Researcher: The target is a DUF596 domain-containing protein from Archangiaceae: MNIDKALEDARTSWVKAGADSDIGLWWIADDVRQLKPDASEEEIRRETLRALQPLLSQGLLRAVNLLPGGAYHPWEGSVDEQLARIDSEWARLGRAPDLGDIVWFIGPESQERGRPSSR

The starting nanobody, numbered sequentially, is: EVQLVESGGGVVQPGGSLRLSCAASGFTSKYYITYWYRQAAGIERELIASIVNPANIYYVDSVKGRFTISRDNSENTMYLQMNSLRAEDTGLYYCATFLYLRHKVLNVWGQGTLVTVSS

Co-folded model of the target and the binder:
């Protein structure tokens, strides 16, 4: 498998997921893990942050908290500060991120994840 | 297809208890966020509880300490235990889910179950 091509395809899909709704860190980390099945969790973390850096720097994804009711609250700080926060919180978990851990990402045109539709 | 079916609503006296169930069918993912909403007559629907994972549970202040949200992945069923019920808890209760599938994110609602607290 051409790892560079597969990683680029994955990044494209993450950007699309963020534009269509949202995508959590757990999904991105799992994609990287599937591309590198023999890698340690520390290596997966490092590679995930490396893959995220250009997406955040170019504004293709934005780091957010998901609030109750589905609203998004953007993270503050520079991209470097945001990546350092993800790195630290991930290391503190002592395990792979799961649904809802640490951070979510949305696209640049996403205003607010809509509440579940009433009907 | 994916469906949510609520049950457990009914008529109860103030101070009583009810347990609402939300049975899910048509999906096998454990990657979903569960919400419970209620709607009293003439009022906008209110989010009252949500669970992303066991470490990320939300309750609106008016139900804290009285209501408990939970889920049983082995039965694919989500629950809302309602204790110390009050007249103001009367309303139509909905479960909803935000389901993360490999190729899409689904927002699914149940039909609602009526809770009446007679005073």
């Amino acid at each position: 498998m051409n790892i560079d091509k597969a990683l680029e395809d994955a990044r494209t899909s993450w950007v699309k997921a963020g534009a269509d709704s949202d995508i959590g860190l757990w999904w991105i980390a799992d994609d990287v893990r599937q591309l590198k099945p023999d890698a340690s969790e520390e290596e997966i973390r490092r590679e995930t942050l490396r893959a995220l850096q250009p997406l955040l720097s170019q504004g293709l994804l934005r780091a957010v908290n998901l609030l109750p009711g589905g609203a998004y609250h953007p993270w503050e700080g520079s991209v470097d500060e945001q990546l350092a926060r993800i790195d630290s919180e991930w290391a503190r978990l002592g395990r792979a991120p799961d649904l809802g851990d640490i951070v979510w990402f949305i696209g640049p045109e996403s205003q607010e994840r809509g509440r579940p539709s009433s009907r | 297809e994916v469906q949510l079916v609520e049950s457990g609503g009914g008529v109860v006296q103030p101070g009583g208890s009810l347990r609402l169930s939300c049975a899910a069918s048509g999906f096998t993912s454990k990657y979903y966020i569960t919400y419970w909403y209620r709607q009293a007559a003439g009022i906008e629907r209110e989010l009252i509880a949500s669970i992303v994972n066991p470490a990320n549970i939300y309750y609106v202040d008016s139900v804290k300490g009285r209501f408990t949200i939970s889920r049983d992945n082995s039965e694919n069923t989500m629950y809302l235990q309602m204790n110390s019920l009050r007249a103001e808890d009367t309303g139509l209760y909905y479960c909803a889910t935000f389901l993360y599938l490999r190729h899409k994110v689904l927002n699914v609602w149940g039909q609602g179950t009526l809770v009446t607290v007679s005073s």

Modeller: All structures and binding outcomes here are computed, not measured.

Researcher: Does the nanobody bind worse with Y32→L, V52→P, Y58→R and Y100→V?

Modeller: Yes, it is predicted to be far worse. Previously, binder Y100 hydrogen-bonds to target D22 and nestles against W26, W27, L99 and W104, while binder V52 and Y58 meet target L99 and P68. The variant cannot be placed reliably, and the blame cannot be divided among its edits.

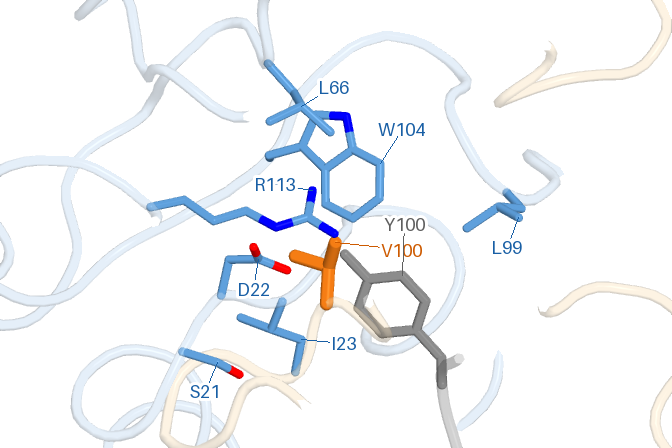
Y100→V, overlaid on the earlier pose near target D22, L99 and W104, with the old side chain gray, the new orange and target residues blue. The close-ups each come from a single predicted structure, whose polar contacts are dashed; only those that persist from model to model count as bonds in the text.

Researcher: Would F98→W hold the target more firmly?

Modeller: No, the predicted grip is about the same, so the starting design remains the incumbent. Phenylalanine grazes target D22, whereas tryptophan rests against G114. A larger ring apparently adds little.

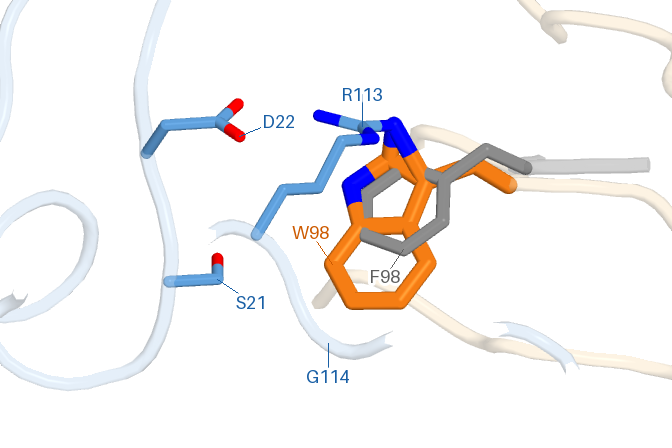
F98→W beside target S21, D22 and G114.

Researcher: Would dropping Y31→L mean missing a better binder?

Modeller: No, predicted binding declines sharply. Tyrosine lies against target W26, and with leucine no dependable pose emerges. A branched side chain may be a poor substitute for a flat ring there.

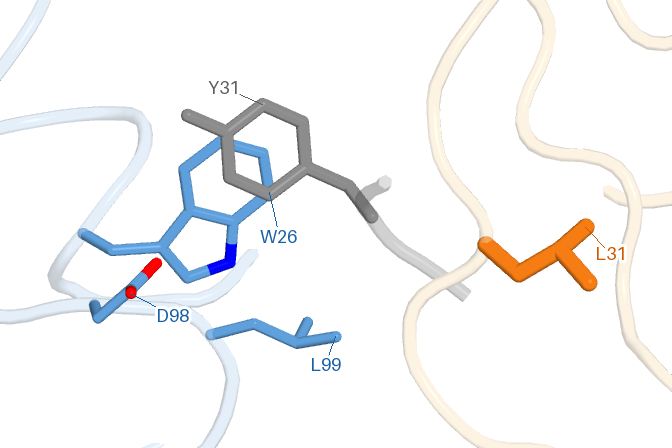
Y31→L, overlaid on the earlier pose near target W26, D98 and L99.

Researcher: Is Y31→F worse than the incumbent?

Modeller: Yes, it is modelled as worse. The ring leaves target W26 and only brushes L99. The pose shifts: binder Y32 settles against target L66, L99 and G100, but binder V52 loses its packing and N53 and Y100 their hydrogen bonds. Tyrosine's polar hydroxyl may help orient the ring.

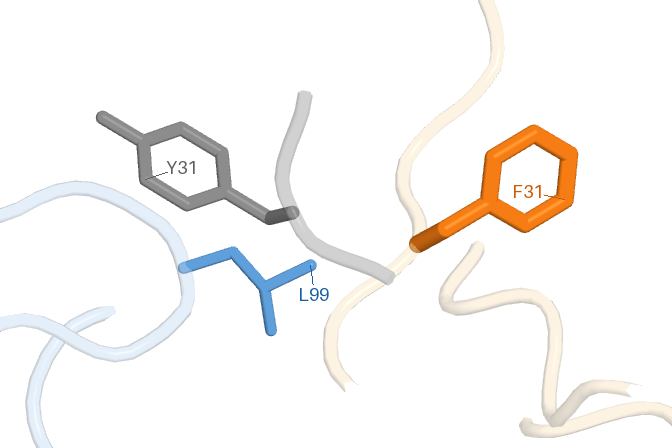
Y31→F near target L99, with the old binder overlaid on the new pose.

Researcher: Would Y35→W, Y58→F, Y100→P and L101→I tighten the hold?

Modeller: No, the computed hold is far weaker, with no trustworthy pose. Binder Y35 and L101 have little contact to lose, and position 58 keeps a ring. Proline in place of the extensively packed Y100 is the likeliest culprit, though it is not isolated.

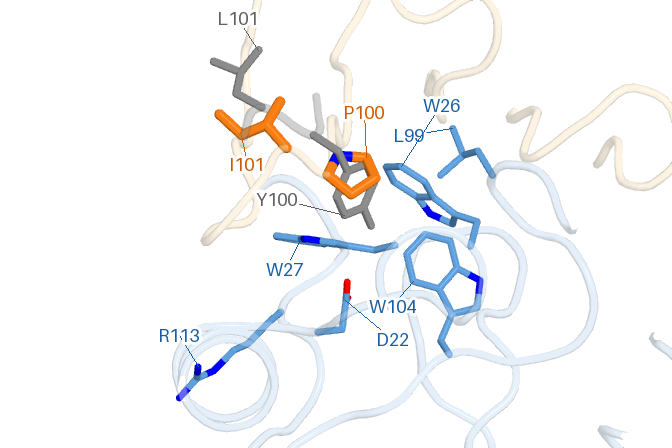
Y100→P and L101→I near target D22, W26, W27 and W104.

Researcher: If I discard N107→K, do I lose an improvement?

Modeller: No, predicted binding declines. Asparagine skims target P116, while lysine leans on G114. That hardly explains the decline, although positive charge may be unwelcome near target R115.

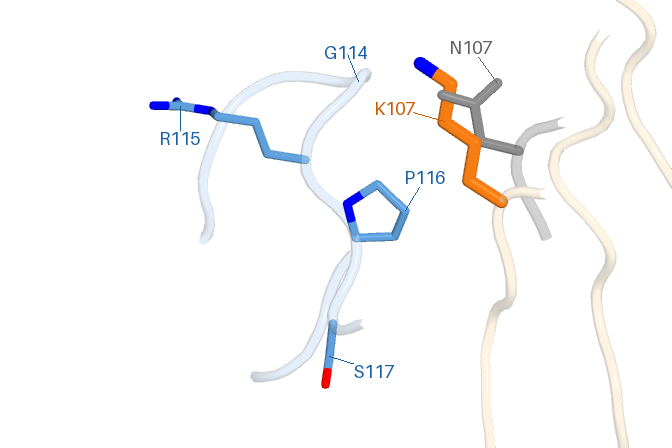
N107→K beside target G114, R115 and P116.

Researcher: Does R102→W bind worse than the incumbent?

Modeller: Yes, it is expected to. Arginine's salt bridge with target D31 gives way to glancing contact with W27 and Q34. A bulky ring with little to lie against probably suits this polar edge poorly.

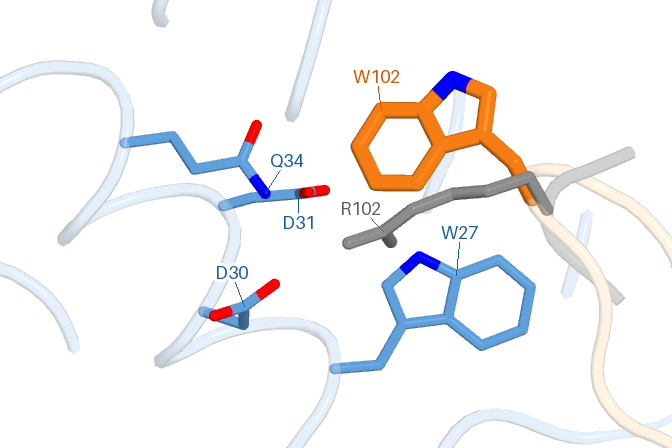
R102→W near target W27, D31 and Q34.

Researcher: Would F98→R give a firmer grip?

Modeller: Yes, the predicted grip is firmer, and this becomes the incumbent. Where phenylalanine only grazes target D22, arginine forms salt bridges with D22 and E112, hydrogen-bonds to S21 and rests on G114. Binder Y35 and Y37 also gain hydrogen bonds to the target backbone at G114 and P116. This acidic spot seems to reward complementary charge over aromatic bulk.

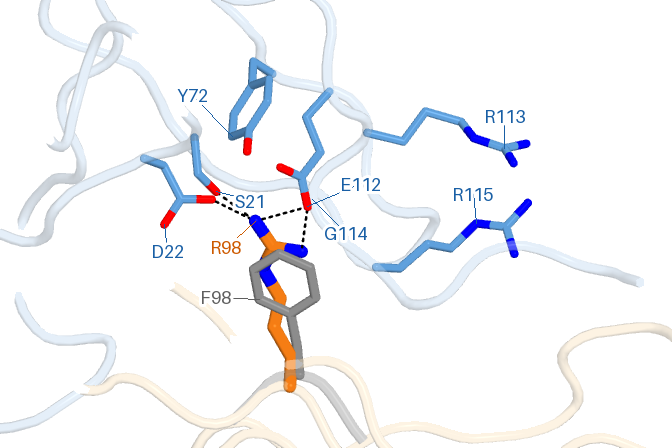
F98→R among target S21, D22, E112 and G114.

Researcher: Would skipping I33→F cost me a better binder?

Modeller: No, computed binding falls steeply. Isoleucine lightly touches target L66 and L99; phenylalanine presses on both and on W104. Other contacts appear too, although binder V52 loses target L99. The contacts do not explain so large a fall; crowding is one possibility.

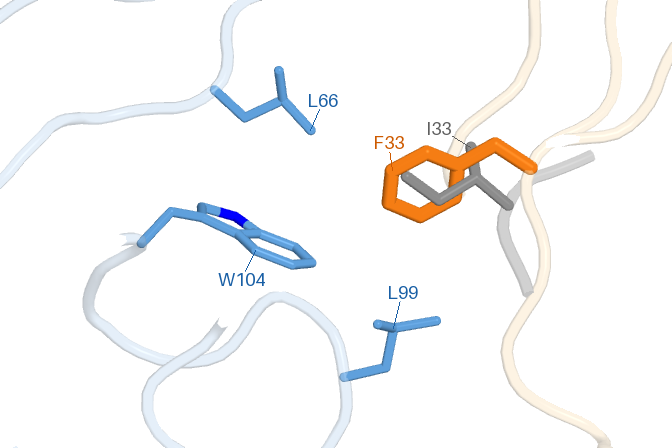
I33→F against target L66, L99 and W104.

Researcher: Is N56→V a step down?

Modeller: No, predicted binding is comparable, and the incumbent stays. Neither residue keeps a lasting contact with the target, which may be why the edit matters little.

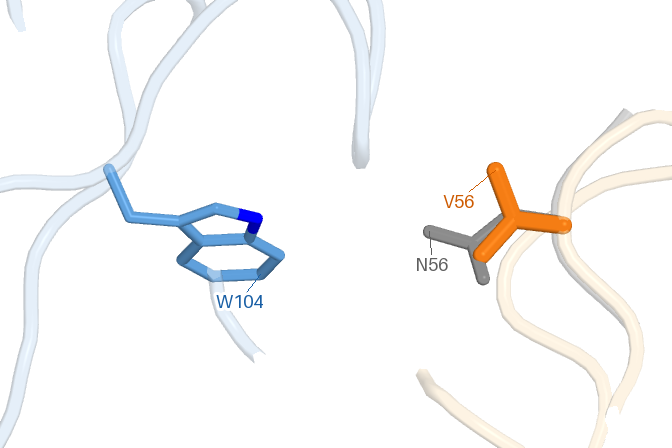
N56→V with target W104.

Researcher: Would I33→D hold on more tightly?

Modeller: No, far less tightly in the predictions. Isoleucine sits beside target L66 and L99, and the aspartate variant finds no convincing pose. Burying a charge among those leucines is probably costly.

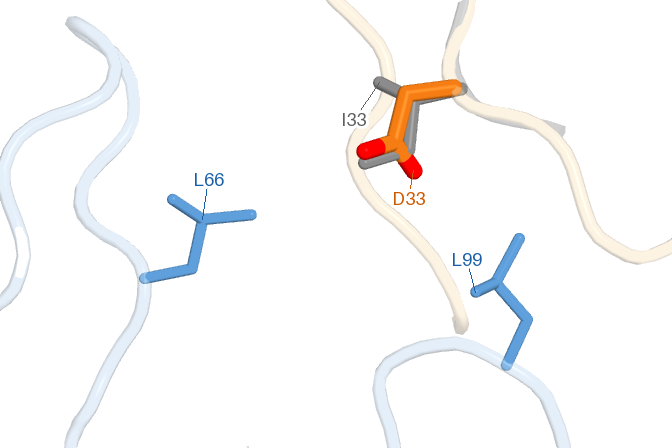
I33→D, overlaid on the earlier pose near target L66 and L99.

Researcher: Would leaving out Y31→H mean missing a better binder?

Modeller: Yes, it is predicted to bind better and becomes the incumbent. Histidine preserves tyrosine's contact with target W26 and adds a hydrogen bond to D98, which also gains a salt bridge from binder K30. Alongside the leucine and phenylalanine results, this suggests a preference for a ring with a polar group.

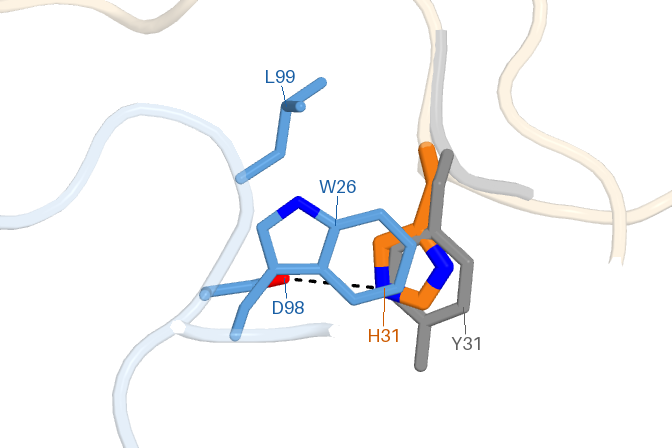
Y31→H beside target W26, D98 and L99.

Researcher: Is the variant with K30→R, R102→G, K104→R and N107→D worse?

Modeller: No, it is modelled as better, and all these edits carry forward. Binder R30 keeps the bridge to target D98, binder R104 still skims target W27, and binder D107 stays on target P116. Glycine gives up the bridge to target D31, so that seems dispensable here.

Elsewhere, binder N56 and R98 gain hydrogen bonds to the target backbone at L66 and R115, while binder Y37 loses its bond to target R115 and binder A96 its packing on target P116. Aspartate may suit the target's arginine-rich tail, but no single edit can take the credit.

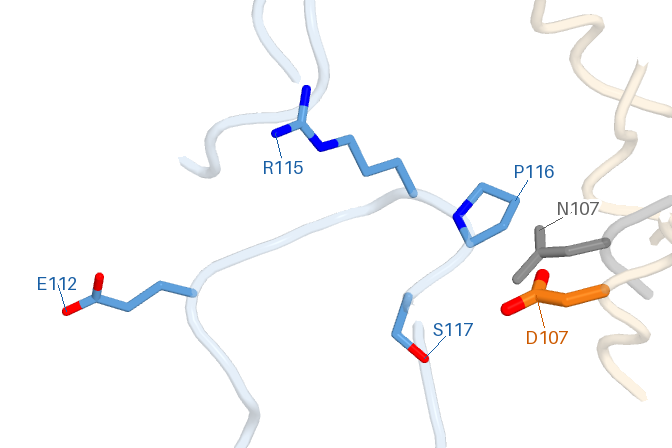
N107→D near target R115, P116 and S117.

Researcher: Would Y100→V alone strengthen the hold?

Modeller: No, the predicted hold is far weaker, and the pose becomes uncertain. Valine lacks the hydroxyl to bond with target D22 and is probably too small to span W26, W27, L99 and W104. This time the loss traces to binder position 100 alone.

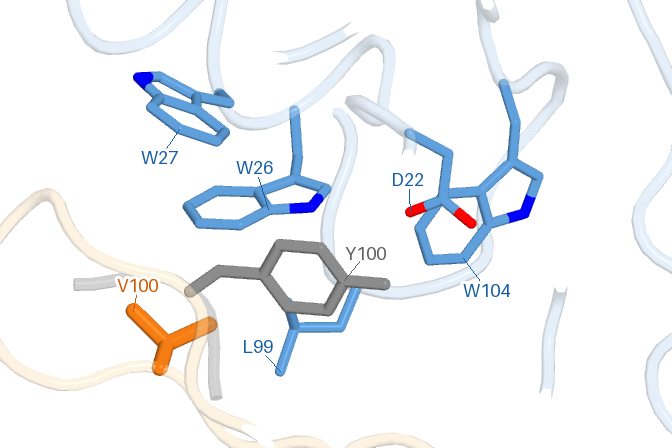
Y100→V among target D22, W26, W27, L99 and W104.

Researcher: If I set Y35→S aside, am I overlooking a gain?

Modeller: No, expected binding declines. Tyrosine hydrogen-bonds to the backbone of target G114 and lies along R115 and P116. Serine makes no stable contact, presumably being too short. Binder Y37 also loses its bond to target P116, and binder L47 trades target G69 and R115 for P68.

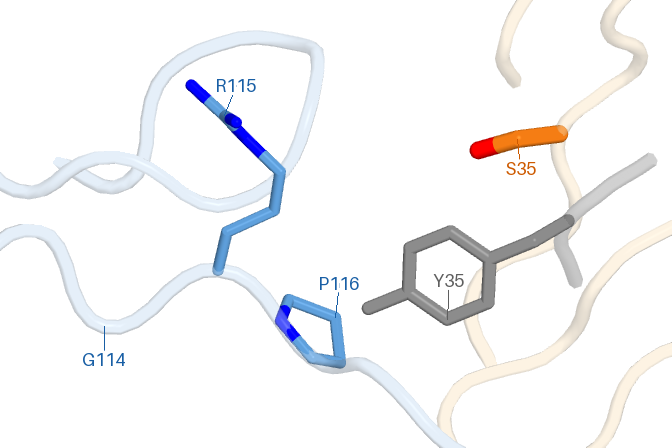
Y35→S near target G114, R115 and P116.

Researcher: Do A96→Y, Y100→L, H103→L and D107→F together bind worse than the incumbent?

Modeller: Yes, far worse by prediction, with no credible pose. The edits remove binder Y100's ring and the H103 side chain that hydrogen-bonds to target D31, while enlarging residues beside target P116. Losing Y100 could suffice, judging by valine, but the effects are not separated.

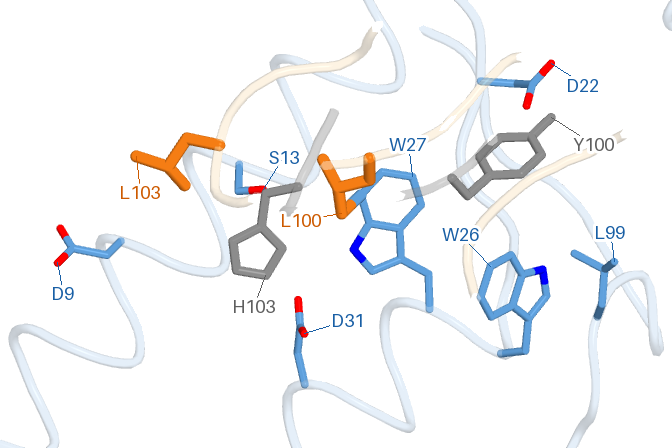
Y100→L and H103→L near target S13, D22, W27 and D31.

Researcher: Which design is best overall?

Modeller: The one carrying K30→R, Y31→H, F98→R, R102→G, K104→R and N107→D, predicted to bind far better than the start: EVQLVESGGGVVQPGGSLRLSCAASGFTSRHYITYWYRQAAGIERELIASIVNPANIYYVDSVKGRFTISRDNSENTMYLQMNSLRAEDTGLYYCATRLYLGHRVLDVWGQGTLVTVSS

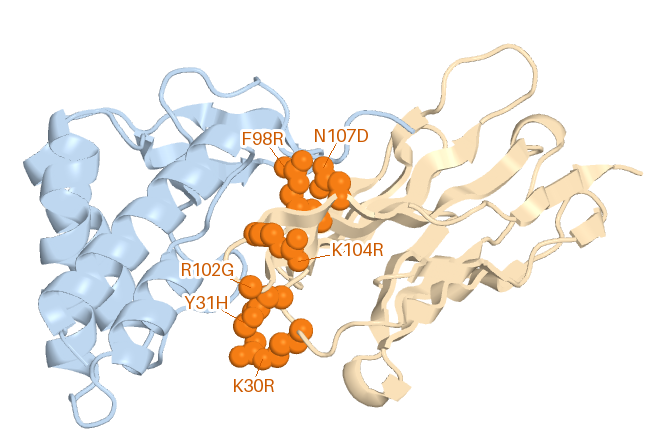
The final complex, with the target pale blue, the binder pale orange and side chains differing from the start as orange spheres.

Researcher: What does this target want from a binder?

Modeller: The predictions favor tyrosine at binder position 100, bonding to target D22 and filling the tryptophan-rich patch. They favor arginine at 98, facing target S21 and D22, and a polar ring at 31, histidine best among those tried, between target W26 and D98. Binder I33 supplies a modest hydrophobic side chain against target W104, and binder Y35 reaches the target's tail. Binder R30 and H103 engage target D98 and D31, though neither is tested alone.

They disfavor replacing binder Y100 with an aliphatic residue, leucine or phenylalanine at 31, a large ring or negative charge at 33, serine at 35, tryptophan at 102 and lysine at 107. Well-matched polar contacts around a preserved hydrophobic center fare better than added bulk.